# Nanobody substitutions against a MoaD family protein

The target is a MoaD family protein from Methanosarcinaceae.

Target sequence: MANVKVKLFANLREIAQTSSLSLTGDSVKEVLLSLTEQYPALKELVFEAGTDAKLCGYINVFLNGNNIKHMEGLETVLSDDDELGIFPPVSGG

Starting nanobody, numbered sequentially rather than by an antibody scheme: QVQLVESGGGLVQAGGSLRLSCAASGSVSSSDDMGWYRQAPGKQRELVAAITSSEITYYADSVKGRFTISRDNAKNTVYLQMNSLKPGDTAVYYCNLQQNRGESLPDYWGQGTQVTVSS

A model of the two together, with the target as the first chain:
């Protein structure tokens, strides 16, 4: 399992009361599941309602600055010292 | 408190370039993260680019390769160089600053600067 830094942006930081944390997992999905289990209020912002198999359509997840939708999505394999950046949709103001 | 002032917006023809600046003042630090978001009429505000205190950069797919974010920590200023502009880039661009210290982890937004790209 890889040790990964998760960086939260915008209102995700307020919800989690932190801007970053370390999590472990072999894939983006495993790390995001651990994140949303630790911070349940993030679950509906990260995953589509009623499932943990599909990202919410407005969330952007980056692996080392590259959006995972151009990789293997949730199945993207992680390595030690990888950084996931998570950007939520933002409403005006 | 933090104040953000954007500048550099305007009207430009497709294929042209603009450079946005955002000067931060008040209780700011080189440890803050900064970025640019945009909002077109009838759409949600979306990420354009972000740059962390360690200068790791993030770009929306629609701008990657065309836009470059940078920062000058001595001036507490973030820049967005926008090249090869397209009509779809038309939006109000907002500067963002996120503090990663203190108990509230606040973020701040500028008033926005209009970018209009004509064909």
């Amino acid at each position: 399992m890889a040790n990964v830094k998760v960086k939260l942006f915008a209102n995700l930081r307020e919800i989690a009361q932190t801007s970053s944390l370390s999590l472990t997992g072999d894939s983006v999905k495993e790390v995001l599941l651990s994140l949303t289990e630790q911070y349940p209020a993030l679950k509906e912002l990260v995953f589509e309602a009623g499932t943990d198999a599909k990202l919410c359509g407005y969330i952007n997840v980056f692996l080392n600055g590259n959006n995972i939708k151009h990789m293997e999505g949730l199945e993207t394999v992680l390595s030690d010292d990888d950084e996931l950046g998570i950007f939520p949709p933002v409403s005006g103001g | 408190q933090v104040q953000l002032v954007e500048s550099g917006g305007g009207l430009v023809q497709a294929g042209g370039s603009l450079r946005l600046s955002c000067a931060a003042s008040g209780s700011v630090s080189s440890s803050d993260d900064m970025g640019w978001y945009r909002q077109a009429p009838g759409k949600q505000r979306e990420l354009v680019a972000a740059i962390t205190s360690s200068e790791i950069t993030y770009y929306a797919d629609s701008v990657k390769g065309r836009f470059t974010i940078s920062r000058d920590n001595a001036k507490n200023t973030v820049y967005l160089q926008m090249n090869s502009l397209k009509p779809g880039d038309t939006a109000v661009y907002y500067c963002n600053l996120q503090q990663n210290r203190g108990e509230s982890l606040p973020d701040y937004w500028g008033q926005g600067t209009q970018v209009t790209v004509s064909s």

All structures here are models, and every effect on binding is a prediction drawn from them, not a measurement.

## 1. Candidate T57F/Y58R

With T57F/Y58R in CDR2, predicted binding is reduced relative to the starting design, the first reference. There, binder T57 only grazes target G65, while Y58 lies against target F9, F62, G65, G85 and F87 and hydrogen-bonds to E83. The candidate cannot be placed reliably on the target, so its contacts are unknown. A charged arginine may suit this largely aromatic patch poorly, though the bulkier F57 could also contribute.

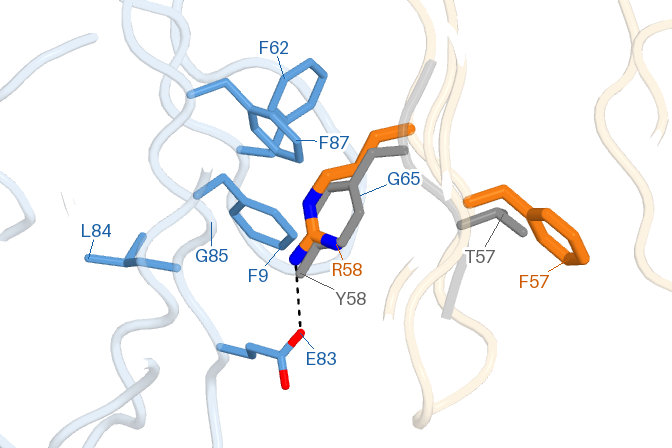
Y58R and T57F near target F9, F62, G65, E83 and F87, with old side chains in gray, new ones in orange and target residues in blue. Only one of the repeated predictions is pictured each time, with dashes for its possible hydrogen bonds; the text counts only contacts that most of the models share.

## 2. Candidate Y58Q/Y59N

The CDR2 pair Y58Q/Y59N is predicted to be tolerated, with no clear gain, and the reference stays. Binder Q58 retains only target F62 and F87 from the tyrosine's partners, and position 59 remains at the fringe of F62. Elsewhere, binder D33 meets target F9, T52 meets K7, and S54 hydrogen-bonds to E83. These new contacts may make up for the lost ring.

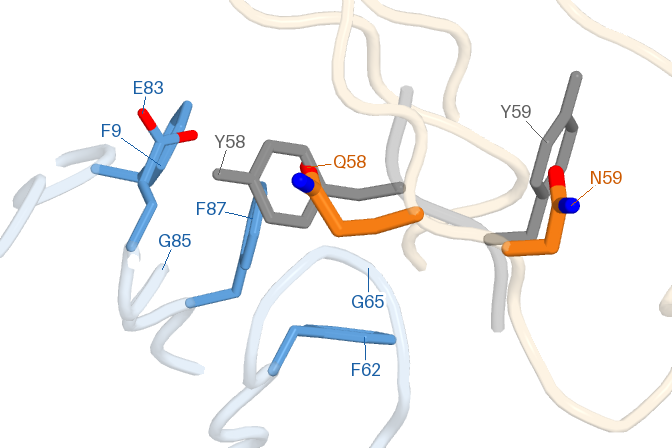
Y58Q and Y59N with target F9, F62, E83 and F87.

## 3. Candidate E55D/N100S

E55D/N100S leaves predicted binding essentially unchanged and is not kept. Binder position 55 in CDR2 has no lasting target contact with either acid. In CDR3, N100 rests against target S19, which the shorter serine hardly reaches, while binder D33 picks up contact with target F9. The contact with S19 appears to matter little in this design.

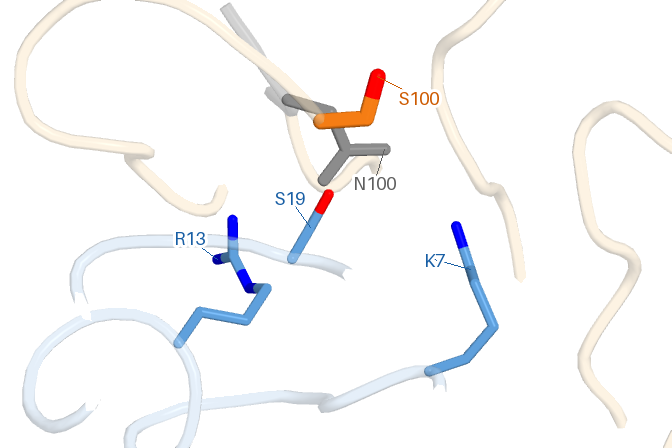
N100S with target K7, R13 and S19.

## 4. Candidate I56V/Y58G

I56V/Y58G underperforms the reference in silico. Binder I56 has only a glancing contact with target E83, whereas Y58 covers the patch around F9, F62 and F87. Modelling gives no dependable arrangement for the new complex. Glycine removes the covering side chain altogether and makes CDR2 more flexible, so it is the likelier cause, although the two substitutions are not separated.

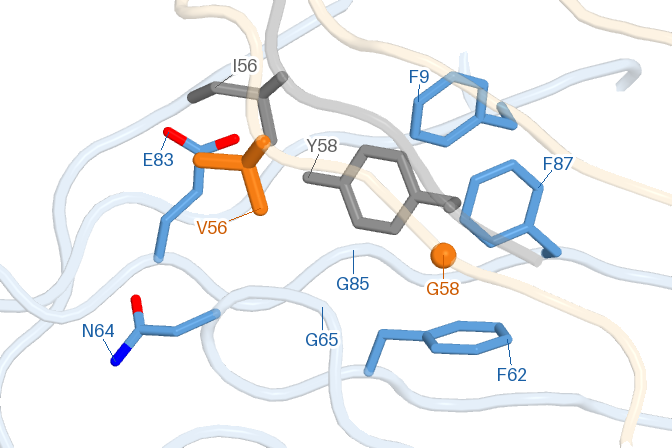
Y58G and I56V with target F9, F62, N64, E83 and F87.

## 5. Candidate I56R/Q99Y

Predicted binding is greatly improved by I56R/Q99Y, and this candidate becomes the reference. Where binder I56 only brushed target E83, R56 forms a salt bridge with it and lies against N64. A long, positive side chain is a natural partner for that acidic strand residue.

In CDR3, Y99 keeps the backbone hydrogen bond that Q99 made to target R13, and binder N100 and the P106 backbone add hydrogen bonds to the same arginine. The salt bridge is an attractive explanation, but the gain belongs to the pair.

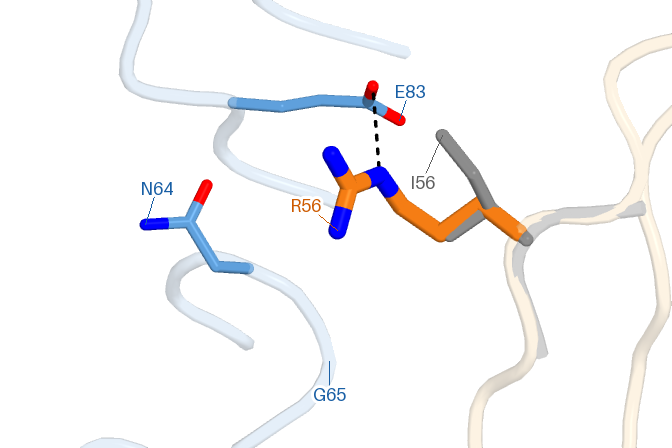
I56R with target N64, G65 and E83.

## 6. Candidate D107S

D107S in CDR3 is predicted to be harmless but no real help, so the reference retains D107. The aspartate's salt bridge to target R13 becomes a serine hydrogen bond. Binder N100 and P106 lose their hydrogen bonds to R13, and N100 bonds to target K7 and S19 instead. The loop seems to trade one set of polar contacts for another of similar worth.

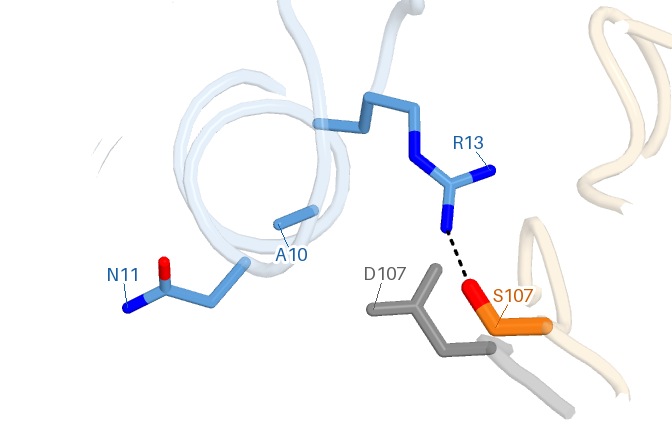
D107S with target A10, N11 and R13.

## 7. Candidate Y58I

On its own, Y58I is predicted to be damaging, and it is dropped. Binder I58 still touches target F62 and F87 but gives up F9, G65, G85 and the hydrogen bond to E83. Binder S53 and S54 gain hydrogen bonds to target K7 and E83, while P106 loses its bond to R13.

The branched side chain probably covers the patch less well than a flat ring. Lost coverage cannot be the whole story, however, because Q58 kept the same two partners and was tolerated alongside Y59N in the earlier background.

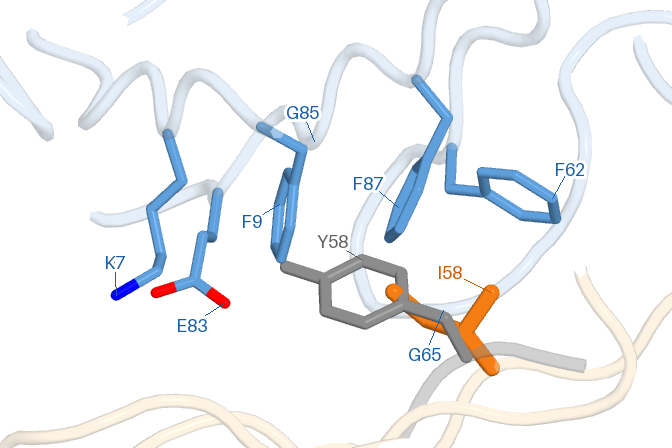
Y58I with target K7, F9, F62, E83 and F87.

## 8. Candidate A50K/Y58D

A50K/Y58D sharply reduces predicted binding, and the reference stands. Binder A50 sits against target F87, part of the same surface that Y58 covers. No trustworthy model of the complex emerges. Both substitutions would bring charge to aromatic side chains, where shedding water is costly, which plausibly accounts for the loss without showing which matters more.

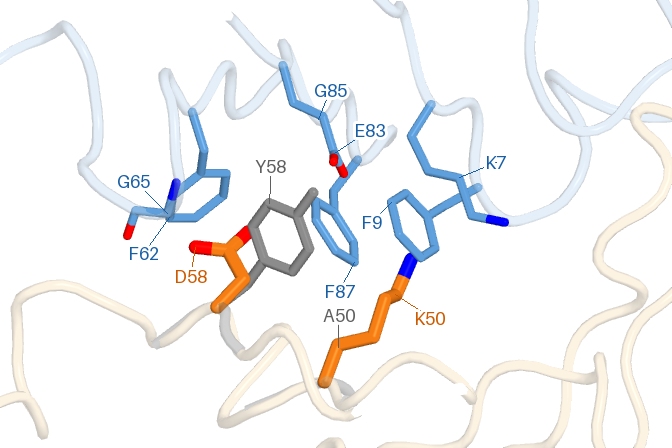
Y58D and A50K, with the variant laid onto the earlier design's pose, near target K7, F9, F62, E83 and F87.

## 9. Candidate A50F/Y59F

A50F/Y59F outperforms the reference in silico and replaces it. Binder A50 reached only target F87, but F50 contacts both F9 and F87. F59, like the tyrosine before it, just skims target F62, and binder N100 loses its hydrogen bond to R13. The contacts suggest that extra aromatic packing at position 50 drives the gain, though neither substitution is tested alone.

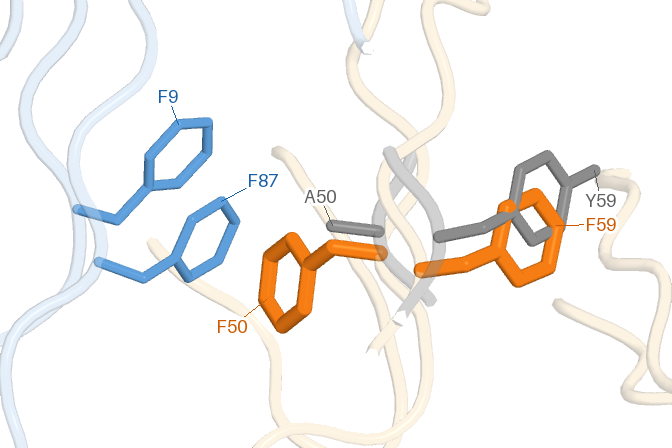
A50F and Y59F with target F9 and F87.

## 10. Candidate R56Y

The single substitution R56Y is predicted to be very harmful, so arginine stays. In the reference, binder R56 lies along target N64 and E83, hydrogen-bonds to the N64 backbone and forms a salt bridge with E83. Tyrosine still touches both residues and hydrogen-bonds to N64, and binder Y58 regains a hydrogen bond to E83. The clear loss is the salt bridge, which implies that charge pairing matters more here than filling the space.

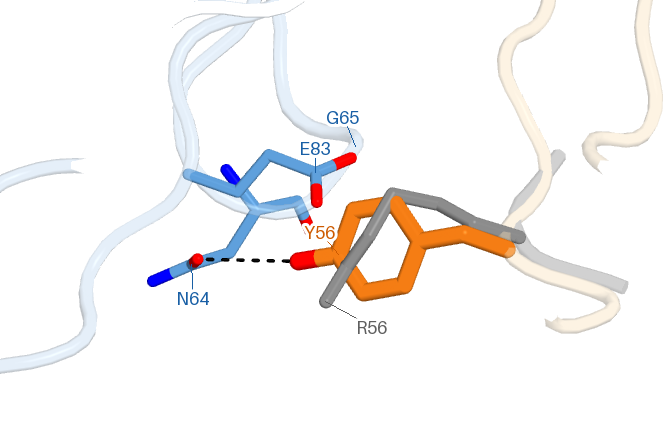
R56Y with target N64, G65 and E83.

## 11. Candidate D107S

Made in the reference that now includes F50 and F59, D107S is predicted to be advantageous and is carried forward. Binder D107 has only marginal contact with target R13 in this background, and the same is true of S107. The contacts do not explain the gain. Comparison with candidate 6 shows that one substitution can fare differently as the rest of the binder changes.

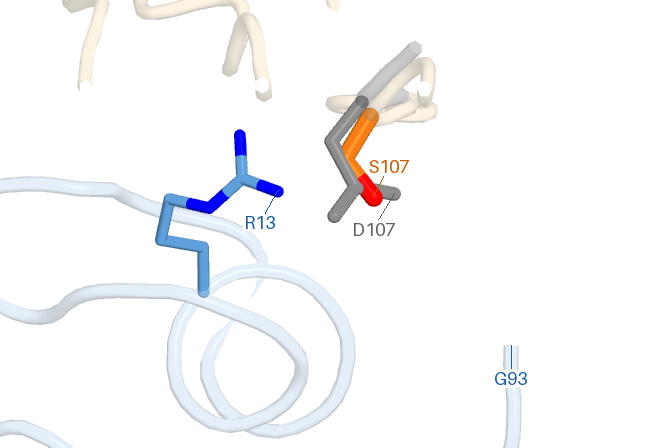
D107S with target R13 and G93.

## 12. Candidate Y58V/L105Q

Y58V/L105Q underperforms by a wide margin in silico and is discarded. Binder V58 keeps target F62, G65 and F87 but not F9 or G85. In CDR3, L105 nestles against target R13, Q17 and T18. Glutamine preserves the backbone hydrogen bond to R13 but otherwise shifts to S19, which it touches and hydrogen-bonds.

Binder T52 also leaves target F9, R56 loses its bond to the N64 backbone, and N100 switches a hydrogen bond from K7 to R13. Poorer packing at two separate sites is a likely cause.

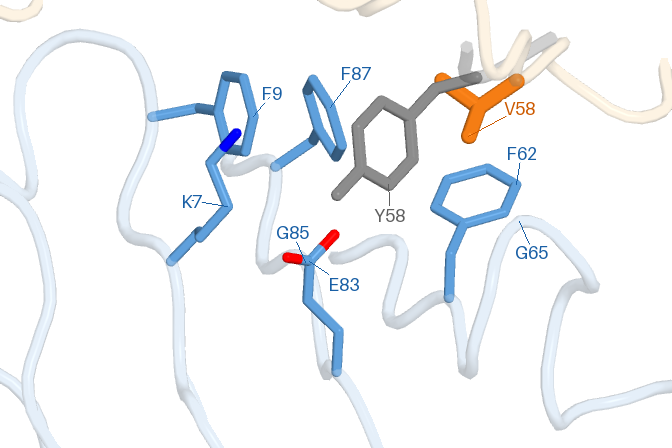
Y58V with target K7, F9, F62, G65, G85 and F87.

## 13. Candidate S31D/E103D

Predicted binding is about the same with S31D/E103D, and neither substitution is adopted. Binder positions 31 in CDR1 and 103 in CDR3 make no persistent contact with the target before or after. That distance from the interface probably explains why an added charge and a shortened acid matter so little.

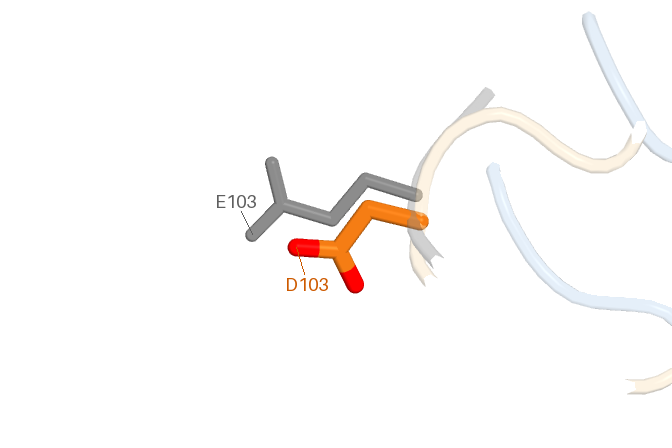
E103D, with no target residue close enough to be drawn.

## 14. Candidate Y58F/L105N

For Y58F/L105N, predicted binding is strongly reduced, leaving the reference in place. Binder F58 preserves the tyrosine's contacts except for target G85, and Q98 gains contact with F9. N105, however, loses the leucine's backbone hydrogen bond to target R13 and its packing against R13, Q17 and T18, keeping only a faint touch of R13. With the ring at 58 largely in place, suspicion falls mainly on position 105, though the lost hydroxyl may contribute.

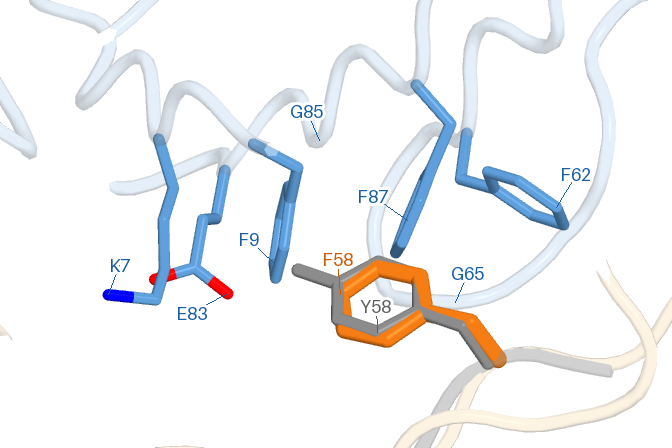
Y58F with target F9, F62, G65, G85 and F87.

## 15. Candidate N100D/L105E

The CDR3 pair N100D/L105E is predicted to be severely damaging and is not retained. Binder N100 hydrogen-bonds to target K7 and S19, and D100 keeps the S19 bond while forming a salt bridge with K7. E105 forms a salt bridge with target R13 but loses the leucine's backbone hydrogen bond and its packing against R13, Q17 and T18.

Binder Y58 gains a hydrogen bond to target E83, while T52 loses F9 and Q98 loses its bond to R13. The new charge pairs apparently cannot replace the leucine's close fit, although D100 may carry a cost of its own.

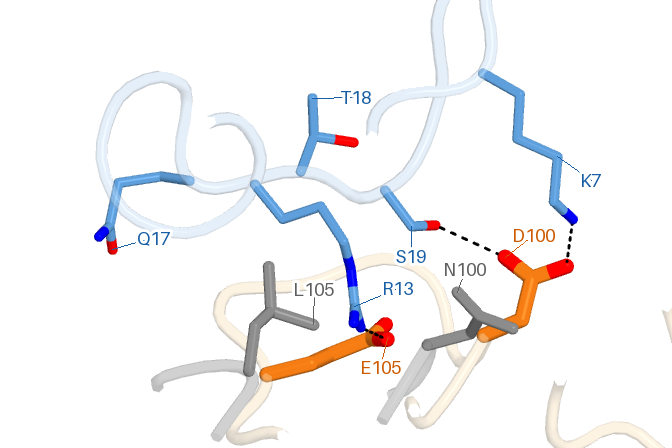
L105E and N100D with target K7, R13, Q17, T18 and S19.

## 16. Candidate E103D

E103D alone makes no appreciable difference to predicted binding, and the reference keeps its glutamate. Neither acid at this CDR3 position engages the target consistently, in agreement with candidate 13.

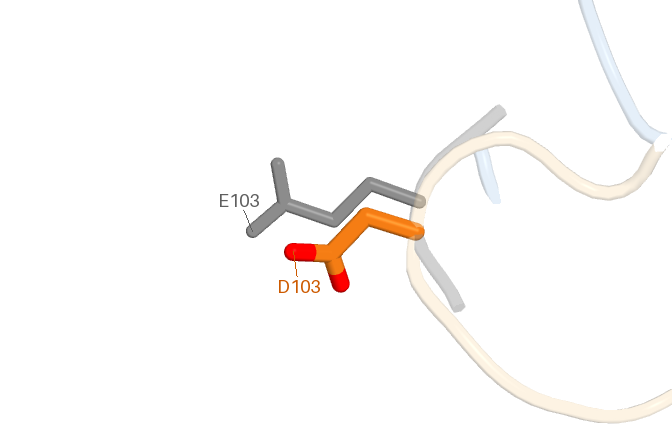
E103D, shown with no target residue near enough to draw.

## 17. Candidate D33P/F59Y

D33P/F59Y is predicted to be harmful and is set aside. In CDR1, binder D33 forms a salt bridge with target K7, which proline exchanges for contact with F9. Position 59 stays peripheral to target F62. Binder N100 also loses its hydrogen bond to K7, while Y58 and S107 gain hydrogen bonds to target E83 and R13, and Q98 meets F9. Depriving K7 of both partners may explain the decline, but proline's rigidity or the reversal of Y59F could share responsibility.

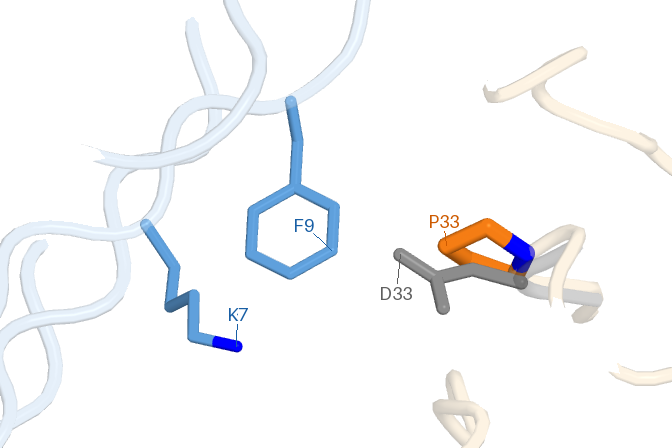
D33P with target K7 and F9.

## The final design

The best design is candidate 11, carrying A50F/I56R/Y59F/Q99Y/D107S. Its predicted binding is greatly improved over the start, and its interface is modelled with confidence.

Final sequence: QVQLVESGGGLVQAGGSLRLSCAASGSVSSSDDMGWYRQAPGKQRELVAFITSSERTYFADSVKGRFTISRDNAKNTVYLQMNSLKPGDTAVYYCNLQYNRGESLPSYWGQGTQVTVSS

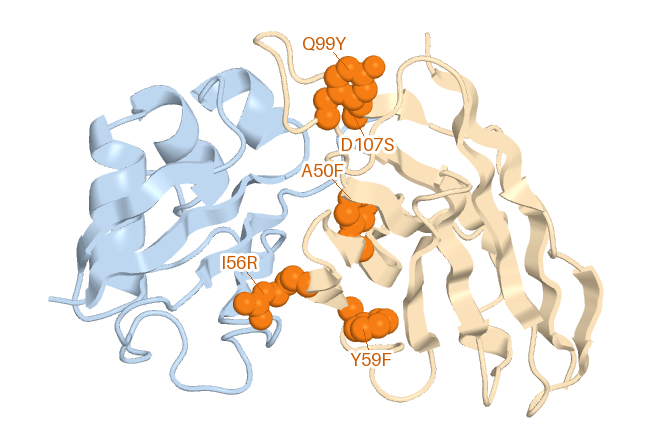
The final complex, with the target in pale blue, the binder in pale orange and side chains that differ from the start as orange spheres.

## What this target wants from a binder

The predictions favor aromatic cover for the strand surface formed by target F9, F62 and F87, supplied by binder F50 and Y58 with support from L47 and T52. No candidate that replaces Y58 outperforms its reference. Glutamine is tolerated in one pairing, isoleucine alone is damaging, and candidates that put charge or glycine there give no reliable complex.

Beside that surface, the models favor complementary charges. Arginine at binder position 56 pairs with target E83, and a neutral ring is a poor replacement. Binder D33 pairs with target K7, assisted by a hydrogen bond from N100, though the evidence for this pairing is less direct.

Around the helical target R13, the favored arrangement combines hydrogen bonds from binder Q98 and the backbones of Y99 and L105 with leucine packing against target R13, Q17 and T18. Every polar or acidic replacement of L105 comes with a large predicted loss, although always alongside another substitution. Serine is preferred to aspartate at binder position 107 in the final background.

The framework completes the modelled interface, with binder Y37, R45 and W109 around target V90, D61 against K69 and H70, and K64 bonded to N66. These positions are untested, while the substitutions tried at binder 31, 55 and 103 offer little. Overall, the predictions favor extending aromatic packing and keeping the salt bridge to target E83, while avoiding charge on the aromatic patch and the exchange of close nonpolar contacts for polar ones.